The binder covers a patch of helices and loops on shikimate kinase from Flavobacteriaceae, where a stretch rich in lysine and arginine lies beside one bearing acidic and aromatic side chains. The binder is a nanobody, and residues are numbered sequentially along each chain, without an antibody numbering scheme. Every structure and binding outcome here is a prediction from a modelled interface, and none has been measured.

Target: MKIVLIGYMGSGKSSVGNKLAEVLKIPFKDMDAEIEKNEGISISKIFSEKGEIYFRKVENRVLKKILTQSEAFVLATGGGTPCYGDSMDFILEQDDVVTVYLKTPLEVLTMRLFSEKENRPLLTHLKTEEDLNDFIRKHLFERGFYYNQSEMIIDVGSEKIVKTVEKILLKLF

Starting nanobody: QVQLVESGGGLVQVGGSLRLSCVVSGSIFSTSNMGWYRQAPGKRREMVADIDSEGYTYYAGSVKGRFTISRDNAKKTSYLQMNNVKPEDTGVYYCRLANVPSYWGQGTQVTVSS

This is the structural model for those sequences.
């Protein structure tokens, strides 16, 4: 069984994914790390040197390479991974894959992402939390079409990671 | 509308070969990803092979090295070459054209006999 975590940036896919993989005693995989490993350069370099169209093609290919492996694992996807090409459709058609959407409230996403900017010297020039909230709302509205196709939807609040992992385990078994 | 028609199924002996074809109409084939899936009695449909519009291929572990997916964009056709077939390859084989949701053919029966 492969478990594919889906959700917006700041939803906790990596944290939840690591803990879930630990409890299940299976490997954890991260899409961004797998893409960088495949390309030999960072995500930011891929975008700046080769562009977004190229990045989305590589993302789709790496996704398919990972999902056609025989072993079990937990995969944390990027926020955009399910939203391009045939990626979401391909994920949903794999008989050994369970998709889990970590549905995090807009307010929680805004707070998490804004607090990360406050901890960086260069972020003091950024606009208000309201501006970030408006951006996330619009972006999440567009991406929700893909995220809501997930087989399992887990409502995530500000609770601890262990609680979210328990919710997932209860629905899996 | 989009139609997918599989052909080439039938009876094949263990260790033998069979070639499946899927002809697509009503779509822009050359930019679409294609796949083959199979379903044995009492089991879920499973992925066998996938080919993207640029020719990259992906295989289920159970068929890797024995099956080959290919495409002919001029004929709007996807092929599945099945070599060294095993009893566990028995099932209905479905052609997939990538979309949201995917388009599927009616299926073609493959039966592997000893």
């Amino acid at each position: 069984m492969k478990i594919v975590l889906i959700g917006y940036m700041g939803s906790g896919k990596s944290s939840v994914g690591n803990k879930l993989a630990e409890v299940l005693k299976i490997p954890f995989k991260d899409m961004d790390a797998e893409i960088e490993k495949n390309e030999g350069i960072s995500i930011s370099k891929i975008f700046s040197e080769k562009g977004e169209i190229y990045f989305r093609k590589v993302e789709n290919r790496v996704l398919k390479k990972i999902l056609t492996q025989s072993e079990a694992f937990v995969l944390a996807t990027g926020g955009g991974t399910p939203c391009y090409g045939d990626s979401m459709d391909f994920i949903l058609e794999q008989d050994d894959v369970v998709t889990v959407y970590l549905k995090t409230p807009l307010e929680v996403l805004t707070m998490r992402l804004f607090s990360e900017k406050e901890n960086r010297p260069l972020l003091t020039h950024l606009k208000t939390e309201e501006d970030l909230n408006d951006f996330i709302r619009k972006h999440l509205f567009e991406r929700g079409f893909y995220y809501n196709q997930s087989e399992m939807i887990i409502d995530v609040g500000s609770e601890k990671i262990v609680k979210t992992v328990e919710k997932i385990l209860l629905k899996l078994f | 509308q989009v139609q997918l028609v599989e052909s080439g199924g039938g009876l094949v002996q263990v260790g033998g070969s069979l070639r499946l074809s899927c002809v697509v109409s009503g779509s822009i084939f050359s930019t679409s990803n294609m796949g083959w899936y199979r379903q044995a009695p009492g089991k879920r449909r499973e992925m066998v092979a996938d080919i993207d519009s640029e020719g990259y291929t992906y295989y289920a572990g159970s068929v890797k090295g024995r099956f080959t997916i290919s495409r002919d964009n001029a004929k709007k056709t996807s092929y599945l070459q099945m070599n060294n077939v095993k009893p566990e390859d028995t099932g209905v084989y479905y052609c997939r054209l990538a979309n949201v949701p995917s388009y599927w053919g009616q299926g073609t029966q493959v039966t592997v006999s000893s």

Each mutant carries one substitution in the nanobody and is compared with the template, the best design up to that point.

Q: Is S to K at position 102, in CDR3, predicted to strengthen or weaken binding?

A: It is predicted to weaken it greatly. The serine hydrogen-bonds to target D89, and lysine forms a salt bridge there instead. Elsewhere, binder Y37 and R96 gain polar contacts with target E93, but R45 loses its bridge to E93, Y37 its bond to target Q94, and M47 its contact with target T68. The long side chain may unsettle its surroundings more than the new charge pair can repay.

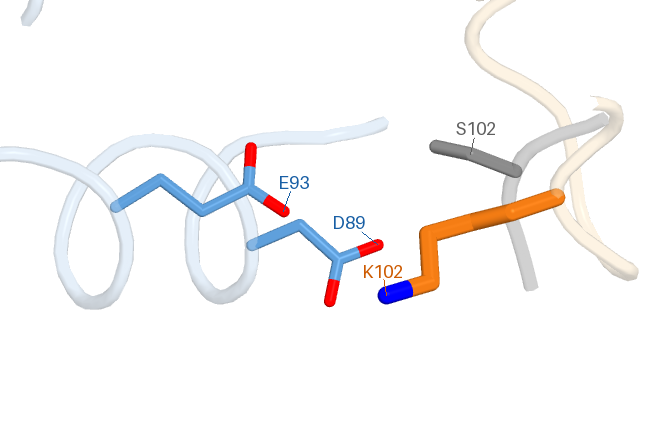
S to K at position 102 near target D89 and E93, with the old binder laid onto the new pose, the old side chain gray, the new one orange and target residues blue. The close-ups each come from a single predicted structure, whose polar contacts are dashed; only those that persist from model to model count as bonds in the text.

Q: Should E to K at position 54, in CDR2, be considered a gain-of-binding substitution?

A: No, a large loss is predicted. The glutamate forms salt bridges with target K57 and R61. The mutant cannot be placed reliably on the target, plausibly because lysine turns that attraction into repulsion.

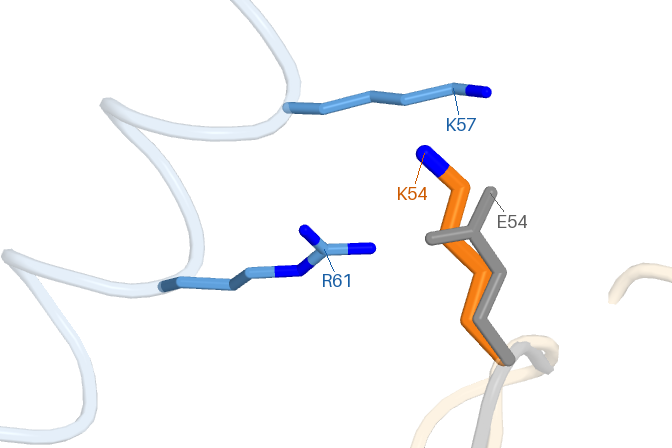
E to K at position 54, laid onto the template's pose, with target K57 and R61.

Q: Is predicted binding impaired by D to A at position 50, in CDR2?

A: Yes, severely. The aspartate rests against target K64 and F90 and pairs with the charge of K64, though it also lies near the acidic target D86. No dependable pose emerges with alanine, suggesting that the salt bridge and packing outweigh any repulsion from D86.

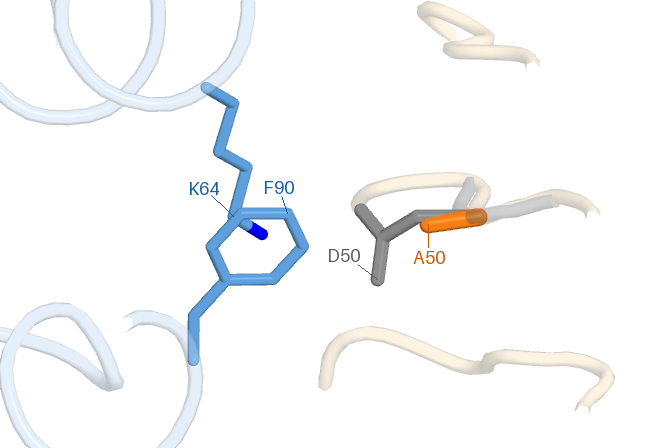
D to A at position 50, laid onto the template's pose, with target K64 and F90.

Q: Might D to E at position 52, in CDR2, make this a weaker binder?

A: Yes, it is predicted to be much weaker. The aspartate forms a salt bridge with target R61. Glutamate keeps the charge and adds just one methylene, yet the mutant's placement becomes uncertain. The pairing probably depends on the reach of the acid as well as its charge.

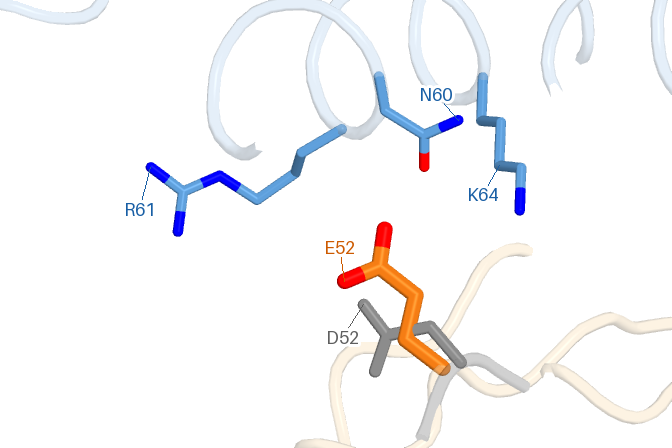
D to E at position 52, with target N60, R61 and K64.

Q: What does Y to L at position 56, in CDR2, do to binding?

A: It sharply impairs predicted binding. The tyrosine lies against target R61, and with leucine the model finds no convincing arrangement. A flat aromatic ring can offer arginine stacking and cation–π attraction, which a branched aliphatic side chain presumably cannot replace.

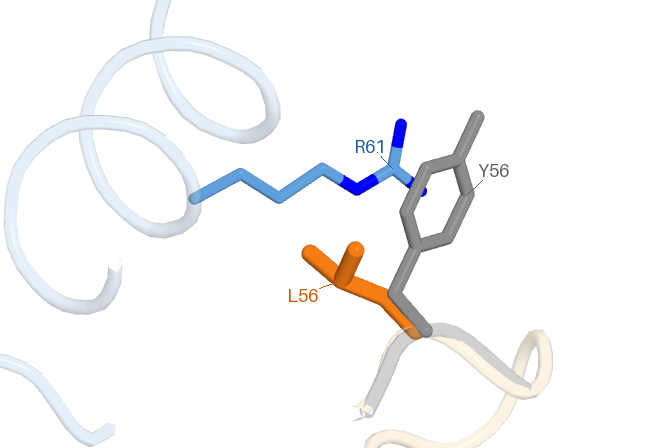
Y to L at position 56, laid onto the template's pose, with target R61.

Q: Is P to Y at position 101, in CDR3, predicted to strengthen or weaken binding?

A: It is predicted to strengthen it. Proline only grazes target D89, whereas tyrosine reaches target F145 and settles against it. Binder N99 also gains a backbone-to-backbone hydrogen bond with target D86. The benefit could come from the ring contact, the adjusted loop or both. This mutant becomes the template.

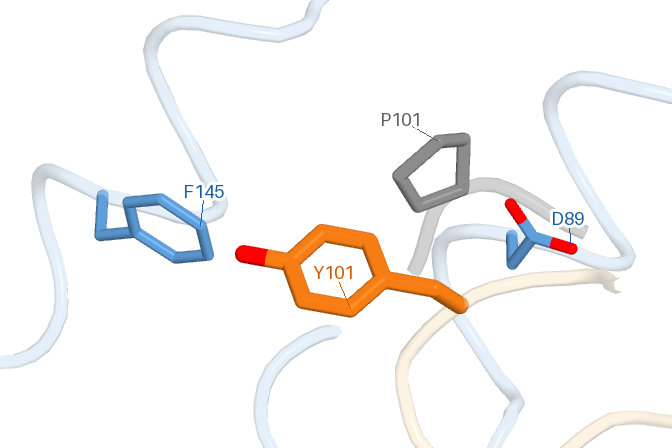
P to Y at position 101, with target D89 and F145.

Q: Should Y to M at position 59, in CDR2, be considered a gain-of-binding substitution?

A: No, it loses heavily in the prediction. The tyrosine has only a glancing contact with target T68, yet the mutant has no trustworthy pose. The contacts do not explain this, though the ring may help support the nanobody's own structure.

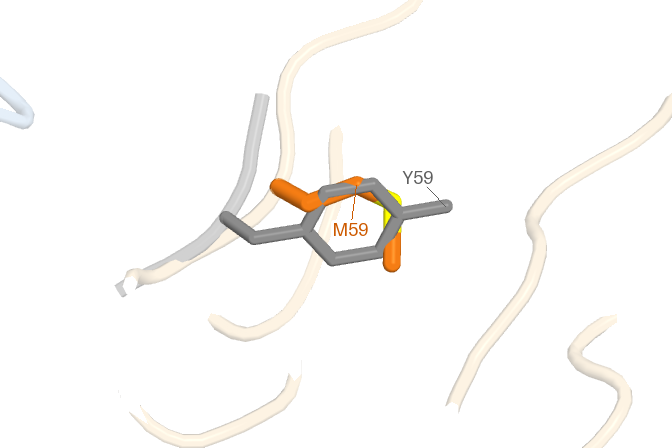
E to D is not involved here: the close-up shows Y to M at position 59, with no target residue near enough to draw.

Q: Is predicted binding impaired by E to D at position 54, in CDR2?

A: Not at all; it is greatly enhanced. Aspartate keeps the salt bridges to target K57 and R61, while giving up glutamate's packing against K57. Across the interface, binder R96 takes over from R45 as the charge partner of target E93, though it also comes near the like-charged target K64. The shorter acid may hold the basic pair with less flexibility and let the nanobody seat better. The template now carries D54 and Y101.

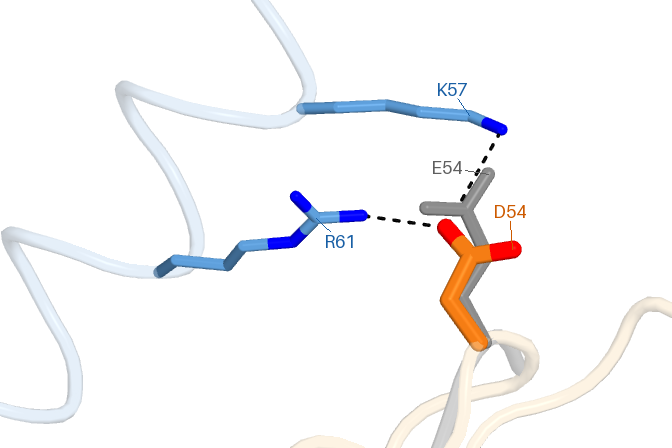
E to D at position 54, with target K57 and R61.

Q: Might R to I at position 96, in CDR3, make this a weaker binder?

A: Yes, a far weaker one is predicted. The arginine bridges to target D86 and E93 and lies along the latter. Isoleucine would remove the repulsion from target K64, but the mutant cannot be docked with confidence. Leaving those acids facing a short hydrophobic group is probably the greater cost.

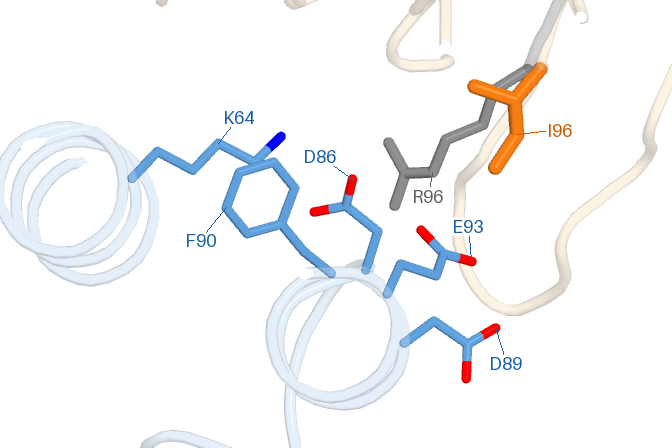
R to I at position 96, laid onto the template's pose, with target K64, D86, D89, F90 and E93.

Q: What does Y to F at position 58, in CDR2, do to binding?

A: It leaves predicted binding essentially unchanged. Tyrosine lies across target K64 and K65, and phenylalanine does the same while also touching target R61. The hydroxyl appears dispensable. With no clear gain, the template keeps Y58.

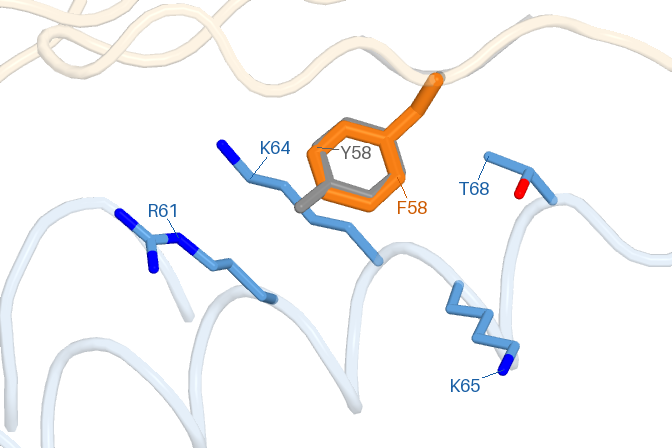
Y to F at position 58, with target R61, K64, K65 and T68.

Q: Is Y to F at position 56, in CDR2, predicted to strengthen or weaken binding?

A: Neither; predicted binding stays about the same. Either ring sits against target R61. Taken with the leucine mutant, this suggests that the aromatic face matters here and the hydroxyl does not. The template keeps Y56.

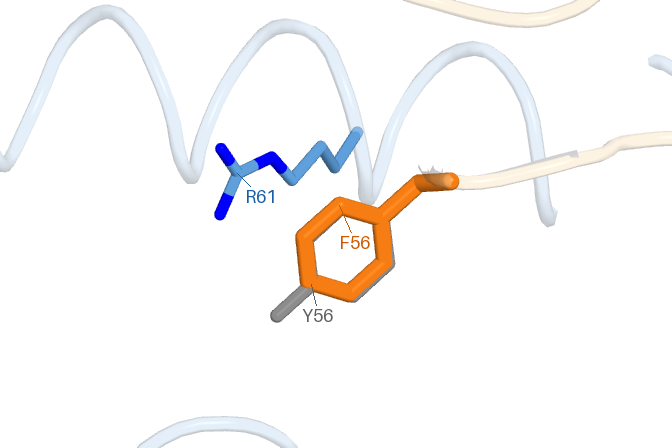
Y to F at position 56, with target R61.

Q: Should S to H at position 102, in CDR3, be considered a gain-of-binding substitution?

A: No, predicted binding falls steeply. In this template the serine hydrogen-bonds to target E93 and makes a backbone hydrogen bond with target D89. Histidine leaves the pose unresolved. Like lysine, it is much bigger than serine, so room beside these acids may be limited.

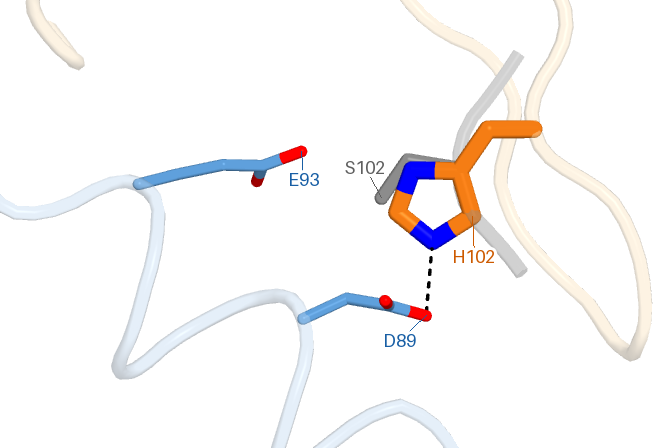
S to H at position 102, with target D89 and E93.

Q: Is predicted binding impaired by V to P at position 100, in CDR3?

A: No, it is enhanced. Valine only brushes target G85, D86, D89 and Y146, while proline fits against G85. Binder S102 now nestles against D89, although the backbone bond between binder N99 and D86 is lost. Glycine has no side chain to keep a ring away, and proline may also stiffen the loop in a suitable shape. P100 joins D54 and Y101 in the template.

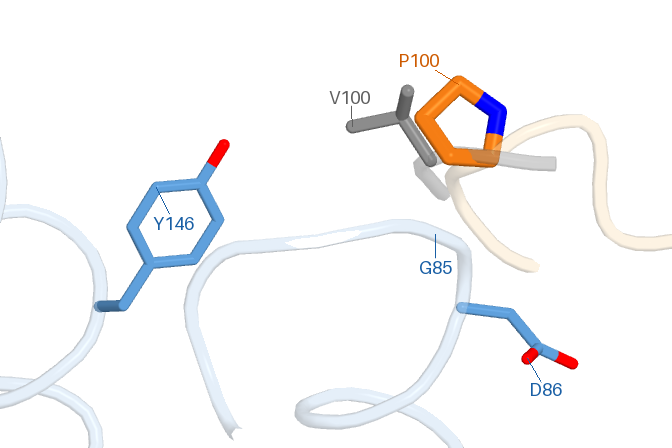
V to P at position 100, with target G85, D86 and Y146.

Q: Might Y to V at position 101, in CDR3, make this a weaker binder?

A: Not weaker, just about equivalent in the prediction. Valine gives up the contact with target F145 and merely skims target D89, while binder S102 gains a hydrogen bond to D89. Either these changes offset each other or the ring contributes little in this template. Y101 stays.

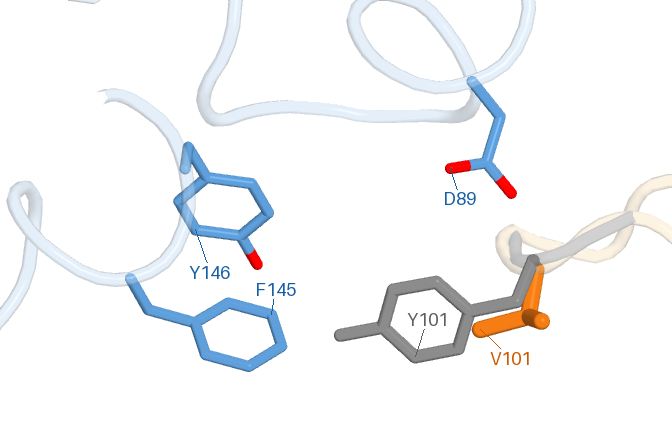
Y to V at position 101, with target D89, F145 and Y146.

Q: What does R to I at position 96 do to binding now that CDR3 carries P100?

A: It again impairs predicted binding severely. The arginine still pairs with target D86 and E93, and the isoleucine mutant again has no credible pose. The proline evidently does not make up for losing those charge pairs.

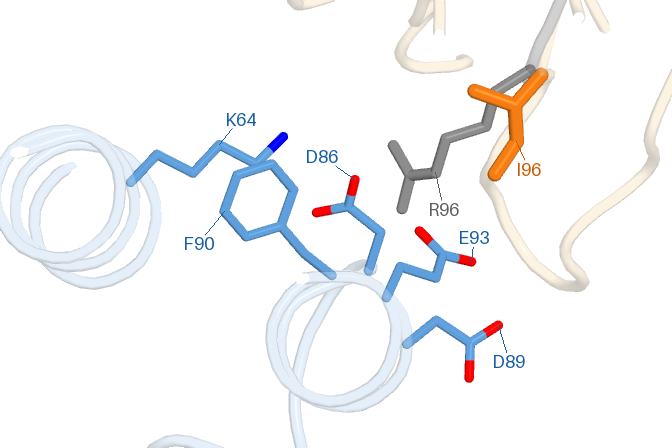
R to I at position 96 in the P100 template, laid onto that template's pose, with target K64, D86, D89, F90 and E93.

Q: Is Y to P at position 101, which restores the original CDR3 residue, predicted to strengthen or weaken binding?

A: Neither; predicted binding is much the same. Proline leaves target F145 and makes only faint contact with target D89. Binder Y56 gains a hydrogen bond to target R61, while Y37 loses its bond to target E93 and S102 its packing against D89. Tyrosine's earlier advantage seems to depend on context, having faded with D54 and P100 present. The template is unchanged.

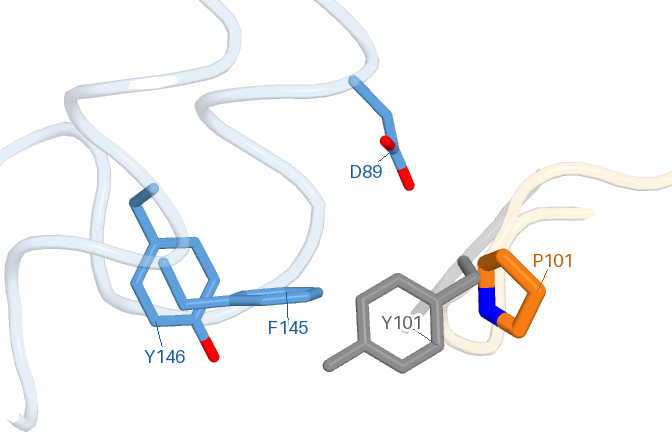
Y to P at position 101, with target D89, F145 and Y146.

Q: Should Y to F at position 101, in CDR3, be considered a gain-of-binding substitution?

A: No, it is predicted to be roughly neutral. Phenylalanine meets target F145 as tyrosine does, consistent with a position that now tolerates quite different side chains. The template retains Y101.

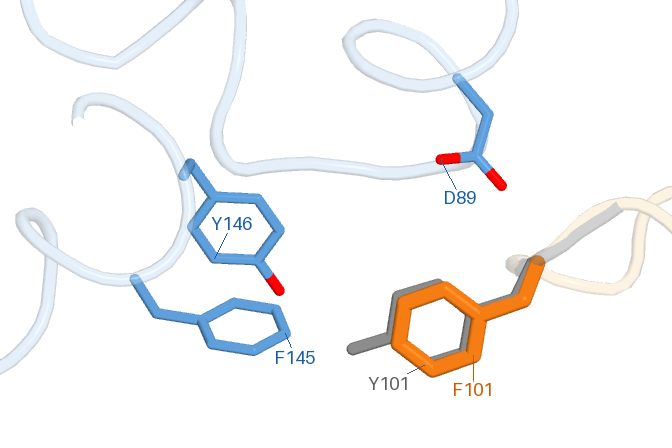
Y to F at position 101, with target D89, F145 and Y146.

Q: Is predicted binding impaired by D to S at position 54, in CDR2?

A: Yes, and by a wide margin. Serine offers a hydrogen bond to target R61 in place of the salt bridges to K57 and R61. Binder R96 and Y37 lose their polar contacts with target E93, although R45 regains its bridge to that residue and S102 bonds to target D89. A short polar side chain is apparently not enough here without the negative charge.

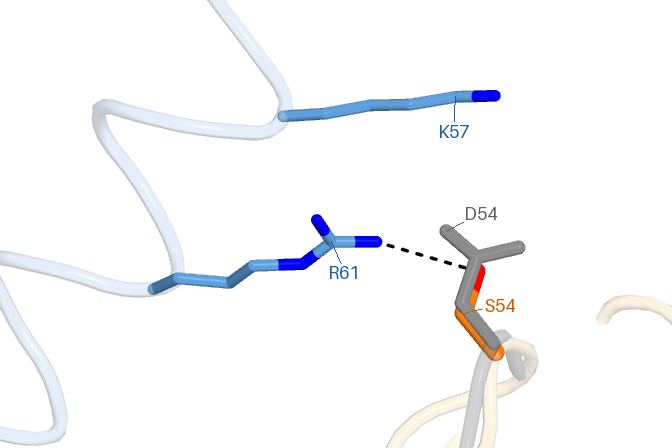
D to S at position 54, with target K57 and R61.

The best design overall combines E to D at position 54, V to P at position 100 and P to Y at position 101. Its modelled interface is confident, and it is predicted to bind far better than the starting nanobody.

Final nanobody: QVQLVESGGGLVQVGGSLRLSCVVSGSIFSTSNMGWYRQAPGKRREMVADIDSDGYTYYAGSVKGRFTISRDNAKKTSYLQMNNVKPEDTGVYYCRLANPYSYWGQGTQVTVSS

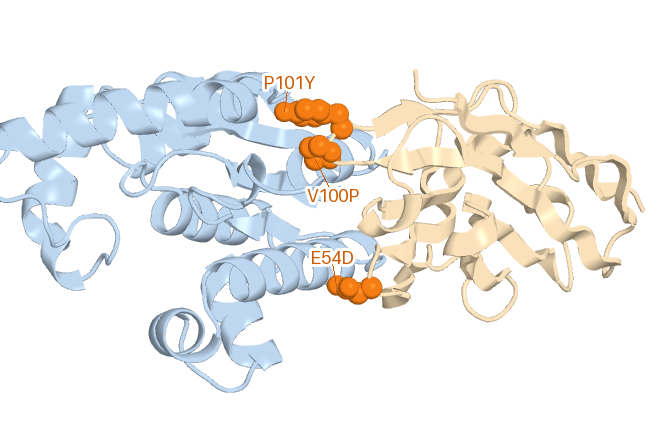
The whole final complex, with the target pale blue, the binder pale orange and the side chains that differ from the start shown as orange spheres.

Against the target's basic stretch, the predictions favor short acids: binder D50 for target K64, D52 for R61, and D54 for K57 and R61. They also favor an aromatic ring at binder position 56 against R61. Tyrosine and phenylalanine serve about equally there and at position 58, over target K64 and K65.

Against the acidic stretch, they favor binder R96 for target D86 and E93, the small S102 beside D89 and E93, and P100 against G85. Position 101 can reach target F145 with a ring, but is permissive in the final design. Framework residues complete the modelled interface, with binder Y37 and W104 at target E93 and M47 at T68 and F90, though none was varied.

The predictions argue against removing or reversing the CDR2 charges, lengthening the acids at 52 or 54, using aliphatic residues at 56 or 96, and enlarging 102. They also favor keeping Y59, despite how little it touches the target.